Scientist: The target is the STAS/SEC14 domain-containing protein from Paludibacter propionicigenes.

Target sequence: MEYSYSVNDISQTIIVVIVGEVTAANFEKLDIEICLLALNLHYKIIFDFSQTTITISMGEAYFWFANHLDKINLLFRRIPTAHIANDKNENFFHFVETTWNNHGIITKMFKDLEAASNWVERF

Starting minibinder: MKKYTDDEIEEEALEVVMKLSKLKNTPKLKERKNEGFLKKFFDKDLAEVMFALFDNVEKAKKNGDDLDALYEKASEFKKELEEIEAEQ

Computed backbone of the complex, before any changes:
């Protein structure tokens, strides 16, 4: 997995583009590192996973995030987060949206950058 | 008597991790990476640092350890990071 990010000071948004294979470990590491940057800037996040392959099973996702979600909640409850998915990985990001929303995290899945940008700008 | 709430201790630990994230890869922090408390955390992922700090708070609660002392150590570390930040 590789990623790059850009910071848009006008929209107060960090846009992260991710490419390659996403495992549970690198997904968590990415989320925490970018969220800490967003907390320091008081910015929102757009994660673009449209060019990724998700190798995380649904059972693996339940187990891993359930064990860490209370601490992740402390980070993400303050930061609106959009995830851009593709047709092959959208079920995973529906799971993330549902699970994180149930823990008080403001997040939503989108299929394109324009829709994600319009949503995060409302915060 | 207890001076700090559990929430205040967790927030102080979070502020330390946020400051480390801001200063990560700066020349001033790299120059001091082998000094004192920084040596324990410099080569670790920020996720590992965050979970380690929060796990220490949870263990201290369970064991009945002095949580005010833990807060004060975190606050001293935060002040050191603030001094490094001001030098930039």

Colleague: All the structures and effects on binding here are computed by a model, not measured.

Scientist: The first mutant is F51L. In the binder's fourth helix, Phe51 lies against the target's Glu28, Ile32, His68 and Lys71. What does leucine do?

Colleague: It scores far below the starting sequence, which stays as our working design. The model cannot place the mutant reliably, suggesting that this version of the interface depends on the ring's bulk.

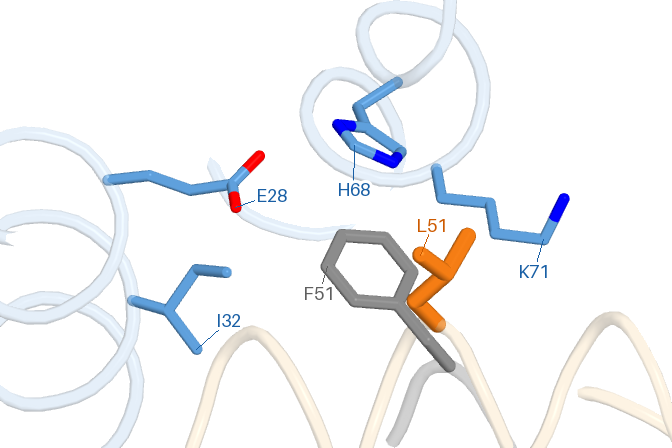
F51L laid onto the earlier pose beside target Glu28, Ile32, His68 and Lys71, with the old side chain gray, the new one orange and target residues blue. Throughout, dashed lines are the polar contacts of just the one model drawn; some don't hold up in repeat predictions, and the text doesn't count them.

Scientist: What about D45L? The binder's loop residue Asp45 forms a salt bridge with target Lys29, but also sits near the negative Glu33.

Colleague: Computed binding drops sharply, and no convincing pose emerges. Losing the charge pair and putting a greasy side chain in polar surroundings probably outweighs any relief from repulsion.

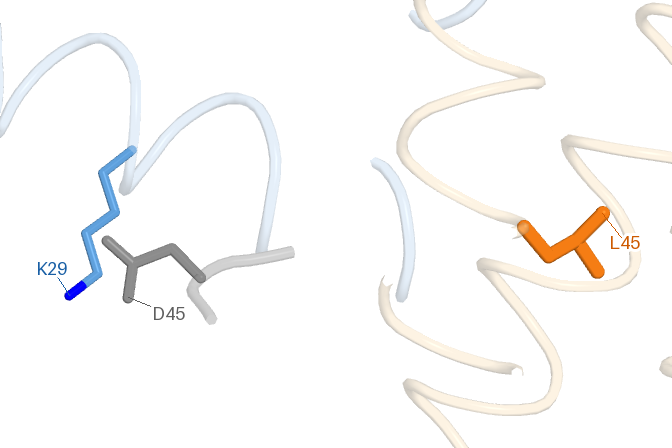
D45L laid onto the earlier pose, with target Lys29.

Scientist: M50F changes a fourth-helix methionine that touches the target's Ile32 and Leu75. How does it fare?

Colleague: It scores far above the working design and takes its place. Phe50 keeps those contacts and adds target Lys71, while binder Asp45 is no longer close to target Glu33. The broad, rigid ring likely fills this hydrophobic patch better than flexible methionine.

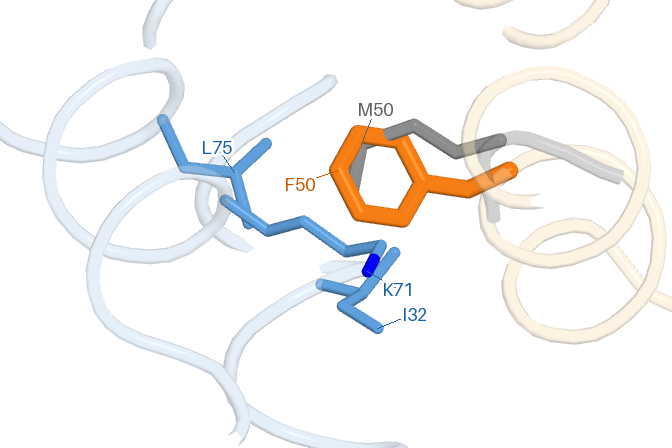
M50F with target Ile32, Lys71 and Leu75.

Scientist: Suppose A47W, F50M and F51Q come together. All three old residues touch target Ile32. Phe50 also meets the target's Lys71 and Leu75, and Phe51 its Glu28, His68 and Lys71.

Colleague: That mutant is much less likely to bind, by the model, and has no dependable pose. Undoing the phenylalanine at 50 plausibly contributes, but crowding at 47 or polarity at 51 could matter too.

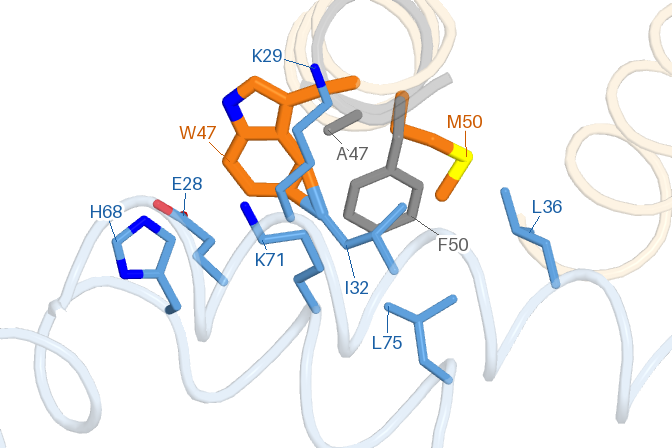
A47W and F50M with target residues including Lys29, Ile32, Lys71 and Leu75.

Scientist: Further along that helix, Phe54 rests on the target's Lys71 and Leu74. What happens with F54W?

Colleague: It is predicted to be harmful, so Phe54 stays. Tryptophan holds the same neighbors and reaches target Asp70 as well, so the contacts alone don't explain the decline in this setting.

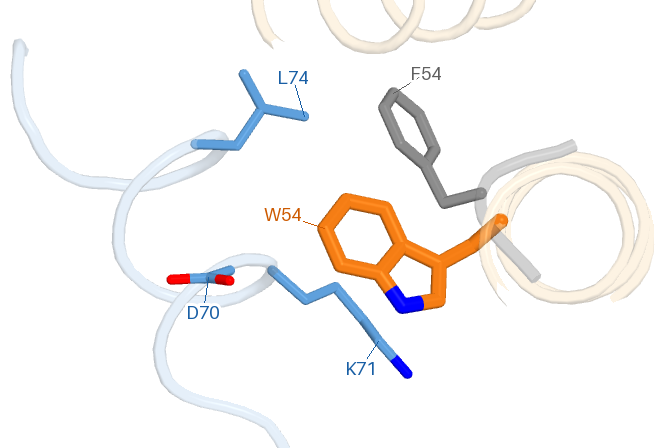
F54W with target Asp70, Lys71 and Leu74.

Scientist: In the binder's first helix, Lys22 only grazes target Asn40. And K22M?

Colleague: It scores below the working design, although methionine settles more closely against Asn40. Perhaps a nonpolar chain gains too little beside a polar amide to justify losing a surface charge.

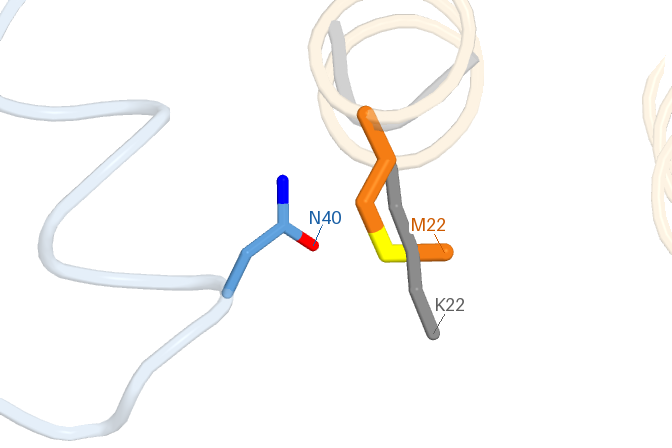
K22M with target Asn40.

Scientist: Now F51L comes up with Phe50 next door. Binder Phe51 still contacts the target's Glu28, Ile32, His68 and Lys71. What is the result?

Colleague: Computed binding goes up, and this becomes the working design. Leu51 keeps those partners except His68. Binder Glu10 and Phe50 now reach target Leu74, and binder Phe54 reaches target Asp70, though the salt bridge from binder Asp55 to target Lys71 disappears. With a ring at 50, a smaller neighbor may let the helix settle differently. The same mutation has opposite predicted effects depending on the residue beside it.

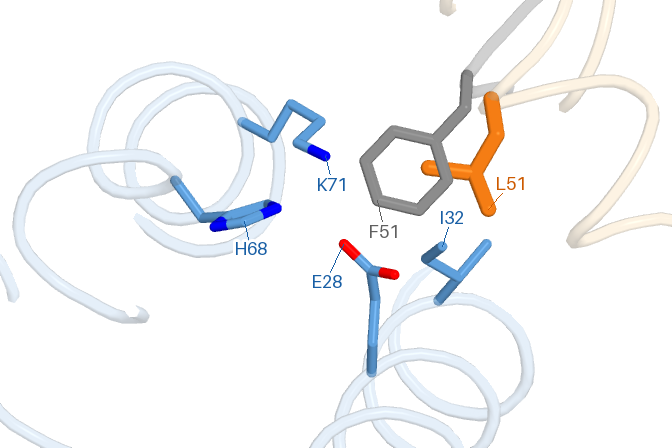
F51L with target Glu28, Ile32, His68 and Lys71.

Scientist: Leu14, in the first helix, touches the target's Leu39 and Leu74. What does the model make of L14I?

Colleague: It rates the mutant less likely to bind. Ile14 retains Leu74 but loses Leu39. Isoleucine branches closer to the backbone, which probably leaves it the wrong shape to span both leucines.

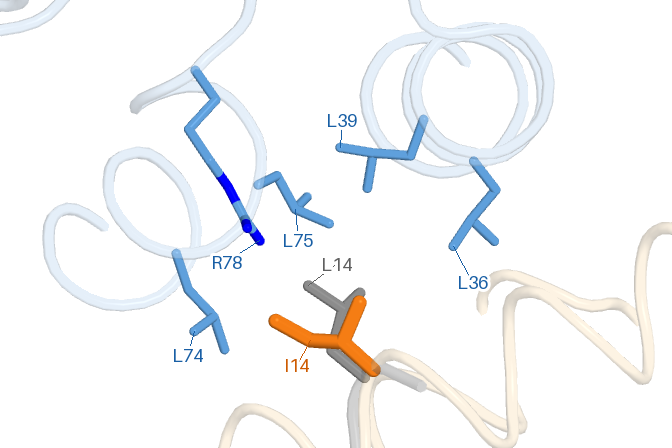
L14I with target Leu36, Leu39, Leu74, Leu75 and Arg78.

Scientist: Take E11Y, A47E and F50I together. Binder Glu11 pairs with target Arg77 and Arg78, Ala47 touches target Lys29 and Ile32, and Phe50 sits among target Ile32, Lys71, Leu74 and Leu75.

Colleague: The combination is predicted to be very harmful, and its placement is uncertain. It removes both the acid facing the arginines and the central ring, either of which might be costly, but the three effects can't be separated.

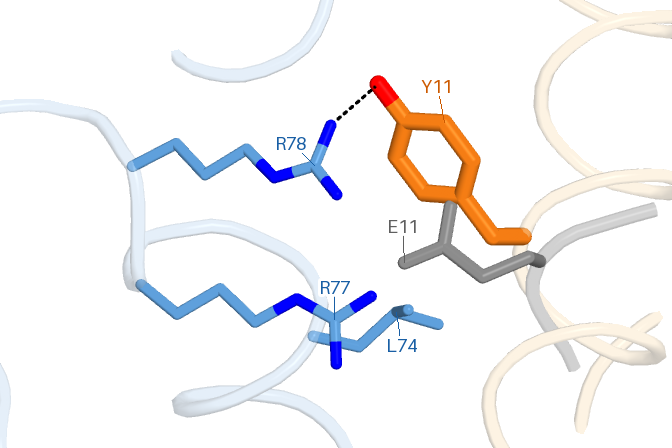
E11Y with target Leu74, Arg77 and Arg78.

Scientist: How about M18K? Met18 in the first helix lies against the target's Leu39 and Asn40, with a backbone hydrogen bond to Asn40.

Colleague: Computed binding goes down. Lys18 preserves the hydrogen bond and the Leu39 contact, but no longer packs against Asn40. Its carbon chain may partly stand in for methionine while its charged tip prefers water.

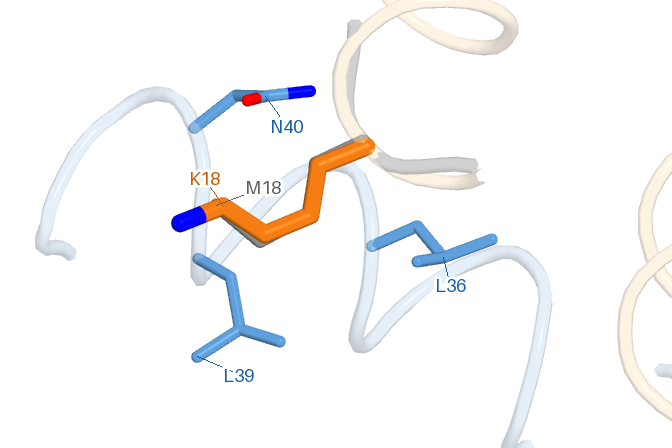
M18K with target Leu36, Leu39 and Asn40.

Scientist: A turn along, binder Ser21 just brushes the target's Leu36 and Asn40. Where does S21K land?

Colleague: Far below the working design. Lysine makes only glancing contact with target Leu37 and Asn40, and binder Leu51 loses target Glu28. A long, charged residue here may shift the binder, though these modest changes hardly account for so large a drop.

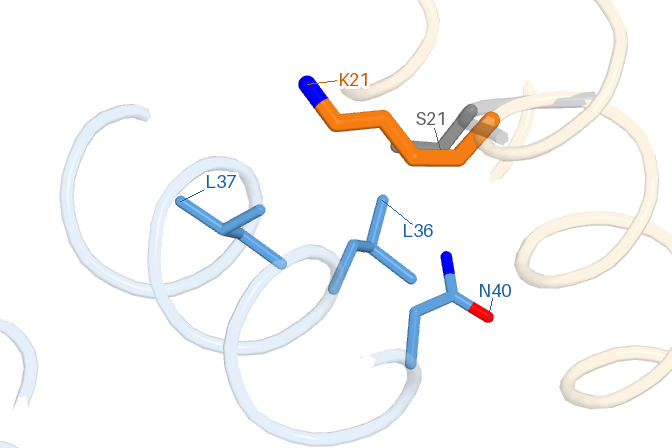
S21K with target Leu36, Leu37 and Asn40.

Scientist: E10Y, V17A and M18I all fall in the first helix. Glu10 touches target Leu74, Val17 touches target Leu36, and Met18 meets target Leu39 and Asn40. What follows?

Colleague: Computed binding falls steeply. Each new residue keeps the same neighbors, but the backbone hydrogen bond to Asn40 is gone. That loss, or alanine's thinner cover over Leu36, could contribute, though no mutation is isolated here.

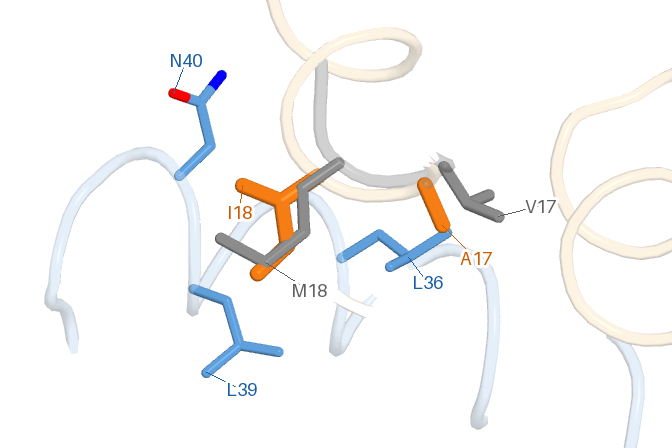
M18I and V17A with target Leu36, Leu39 and Asn40.

Scientist: And M18N alone, replacing that same methionine against target Leu39 and Asn40?

Colleague: By the model, it is far less likely to bind, with no trustworthy pose to inspect. Asparagine's short, polar side chain probably offers Leu39 too little nonpolar surface.

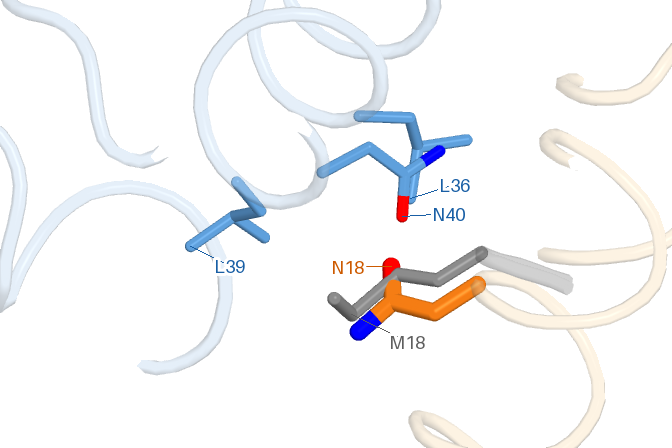
M18N with target Leu36, Leu39 and Asn40.

Scientist: L14V returns to the binder leucine between target Leu39 and Leu74. How does valine compare?

Colleague: It scores far below the working design. Val14 touches Leu74 but not Leu39, and binder Phe54 loses target Asp70. Valine branches early like isoleucine and is smaller still, so both results suggest that this position needs leucine's reach.

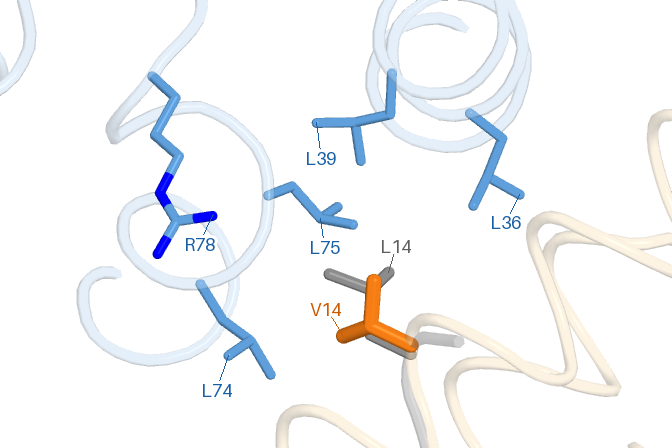
L14V with target Leu36, Leu39, Leu74, Leu75 and Arg78.

Scientist: Back in the fourth helix, Ala47 sits against the target's Lys29 and Ile32. What does A47F do?

Colleague: It is predicted to do a lot of harm. Phe47 contacts target Glu28, Lys29 and Ile32, while binder Leu51 loses Glu28 and Ile32. The ring seems to displace its neighbor's packing, which argues for a small residue at 47.

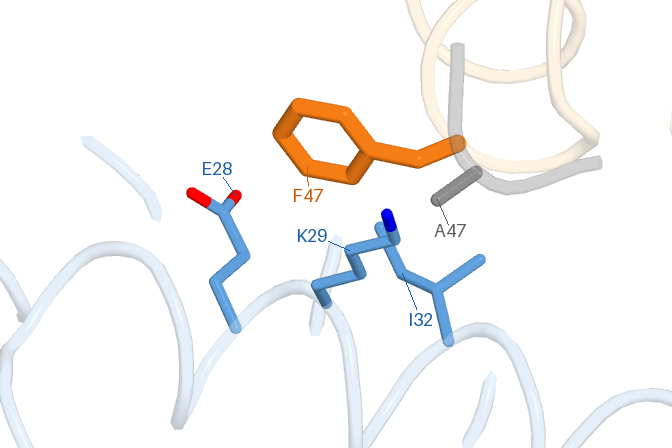
A47F with target Glu28, Lys29 and Ile32.

Scientist: Next are T26S, A47S and F54W together. Binder Thr26 is in a loop with no consistent target contact, Ala47 meets target Lys29 and Ile32, and Phe54 meets target Asp70, Lys71 and Leu74.

Colleague: This mutant scores above the working design, and all three mutations are carried forward. Ser26 still has no steady partner, Ser47 and Trp54 keep their predecessors' contacts, and binder Glu11 gains target Leu74. Serine is presumably small enough to fit. Tryptophan scores lower on its own with Phe51 present, so it may suit Leu51 better, or the serines may supply the gain.

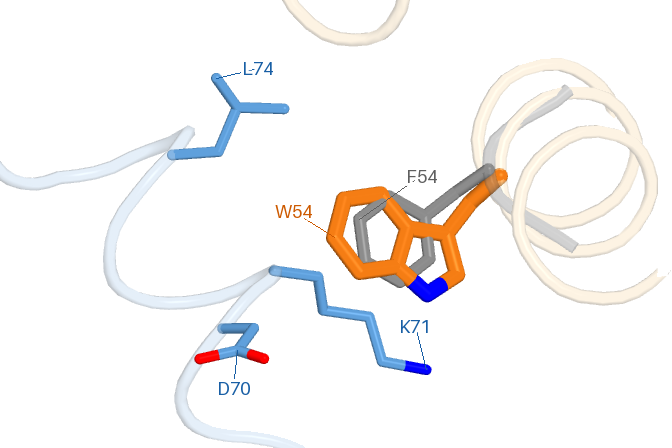
F54W with target Asp70, Lys71 and Leu74.

Scientist: On that design, what about M18T? Met18 still touches target Leu39 and Asn40 and has its backbone hydrogen bond to Asn40.

Colleague: It is predicted to be harmless, scoring about the same, so Met18 stays. Threonine preserves all those interactions, while binder Ser21 closes onto target Leu36 and binder Lys22 onto target Asn40. Its methyl group and this closer packing nearby may make up for the shorter side chain.

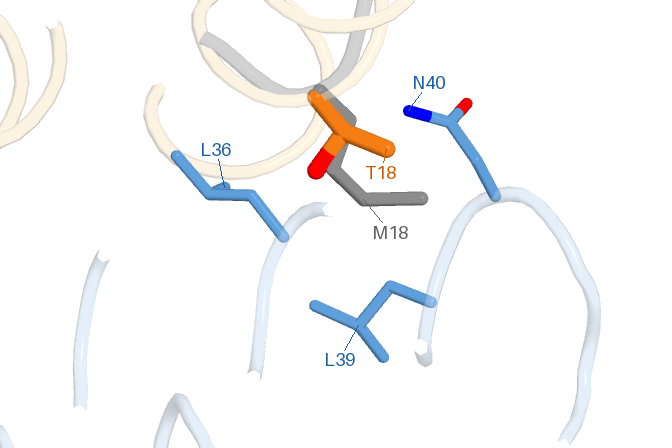
M18T with target Leu36, Leu39 and Asn40.

Scientist: Consider E11R, V17Y and F50I. Glu11 touches target Leu74 and pairs with Arg77 and Arg78, Val17 rests on target Leu36, and Phe50 contacts target Ile32, Lys71, Leu74 and Leu75.

Colleague: Computed binding goes down a long way, and the binder adopts a different pose. Arg11 hydrogen bonds to target Asn91, and Ile50 lies on target Tyr62. Tyr17 meets the target's Phe95 and Thr98 and hydrogen bonds to Thr99. Reversing a charge beside the arginines while reshaping the hydrophobic face probably spoils the original fit, and the new contacts don't compensate.

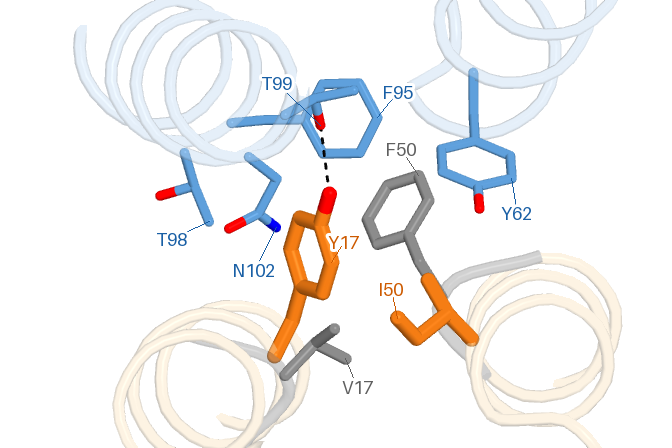
V17Y and F50I, with the old binder laid onto the new pose, beside target Tyr62, Phe95, Thr98, Thr99 and Asn102.

Scientist: What of E11Q alone, at the glutamate that meets target Leu74, Arg77 and Arg78?

Colleague: Computed binding is essentially unchanged, and the working design keeps Glu11. Glutamine gives up the salt bridges and the Leu74 contact but hydrogen bonds to Arg77, while binder Asp7 forms a salt bridge with that arginine. The neighboring acid may cover for the missing charge.

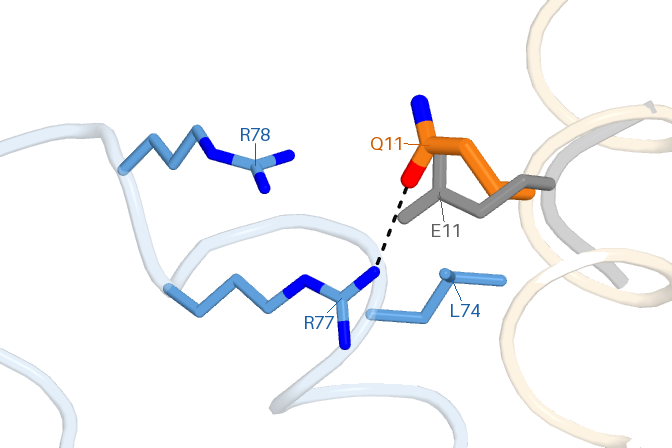
E11Q with target Leu74, Arg77 and Arg78.

Scientist: Which design comes out best overall?

Colleague: The one carrying T26S, A47S, M50F, F51L and F54W. It scores far above the start, and its interface is predicted with confidence.

Final sequence: MKKYTDDEIEEEALEVVMKLSKLKNSPKLKERKNEGFLKKFFDKDLSEVFLALWDNVEKAKKNGDDLDALYEKASEFKKELEEIEAEQ

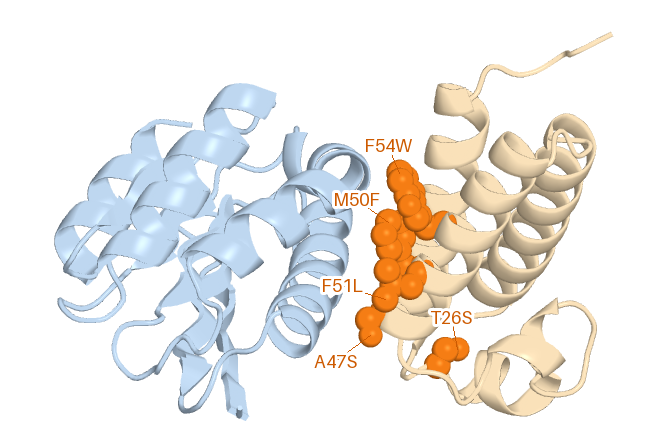
The whole final complex, with the target pale blue, the binder pale orange and side chains that differ from the start as orange spheres.

Scientist: So what does this target want from a binder?

Colleague: The predictions favor two helices fitted over the target's Ile32, Leu36, Leu39, Leu74 and Leu75. On the binder's fourth helix, the clearest gain comes from an aromatic ring at 50. With that in place, leucine is preferred to phenylalanine at 51. Position 47 suits a small residue such as alanine or serine, and 54 carries a ring against target Asp70, Lys71 and Leu74, with tryptophan favored only in combination.

On the first helix, they favor leucine at 14 to span target Leu39 and Leu74. Position 18 suits methionine or threonine, which pack against target Leu39 and Asn40 and preserve the backbone hydrogen bond. Binder Val17 and Leu46 cover target Leu36, though neither is varied alone. Around the edge, the predictions favor polar partners for the target's positive charges: aspartate at 45 for Lys29, and glutamate or glutamine at 11 for Arg77.

They argue against a bulky ring at 47, early branching at 14, lysine or asparagine at 18, lysine at 21, and hydrophobic replacements for the charges at 22 and 45. Extra contacts alone don't ensure better predicted binding, so each side chain has to be judged alongside its neighbors.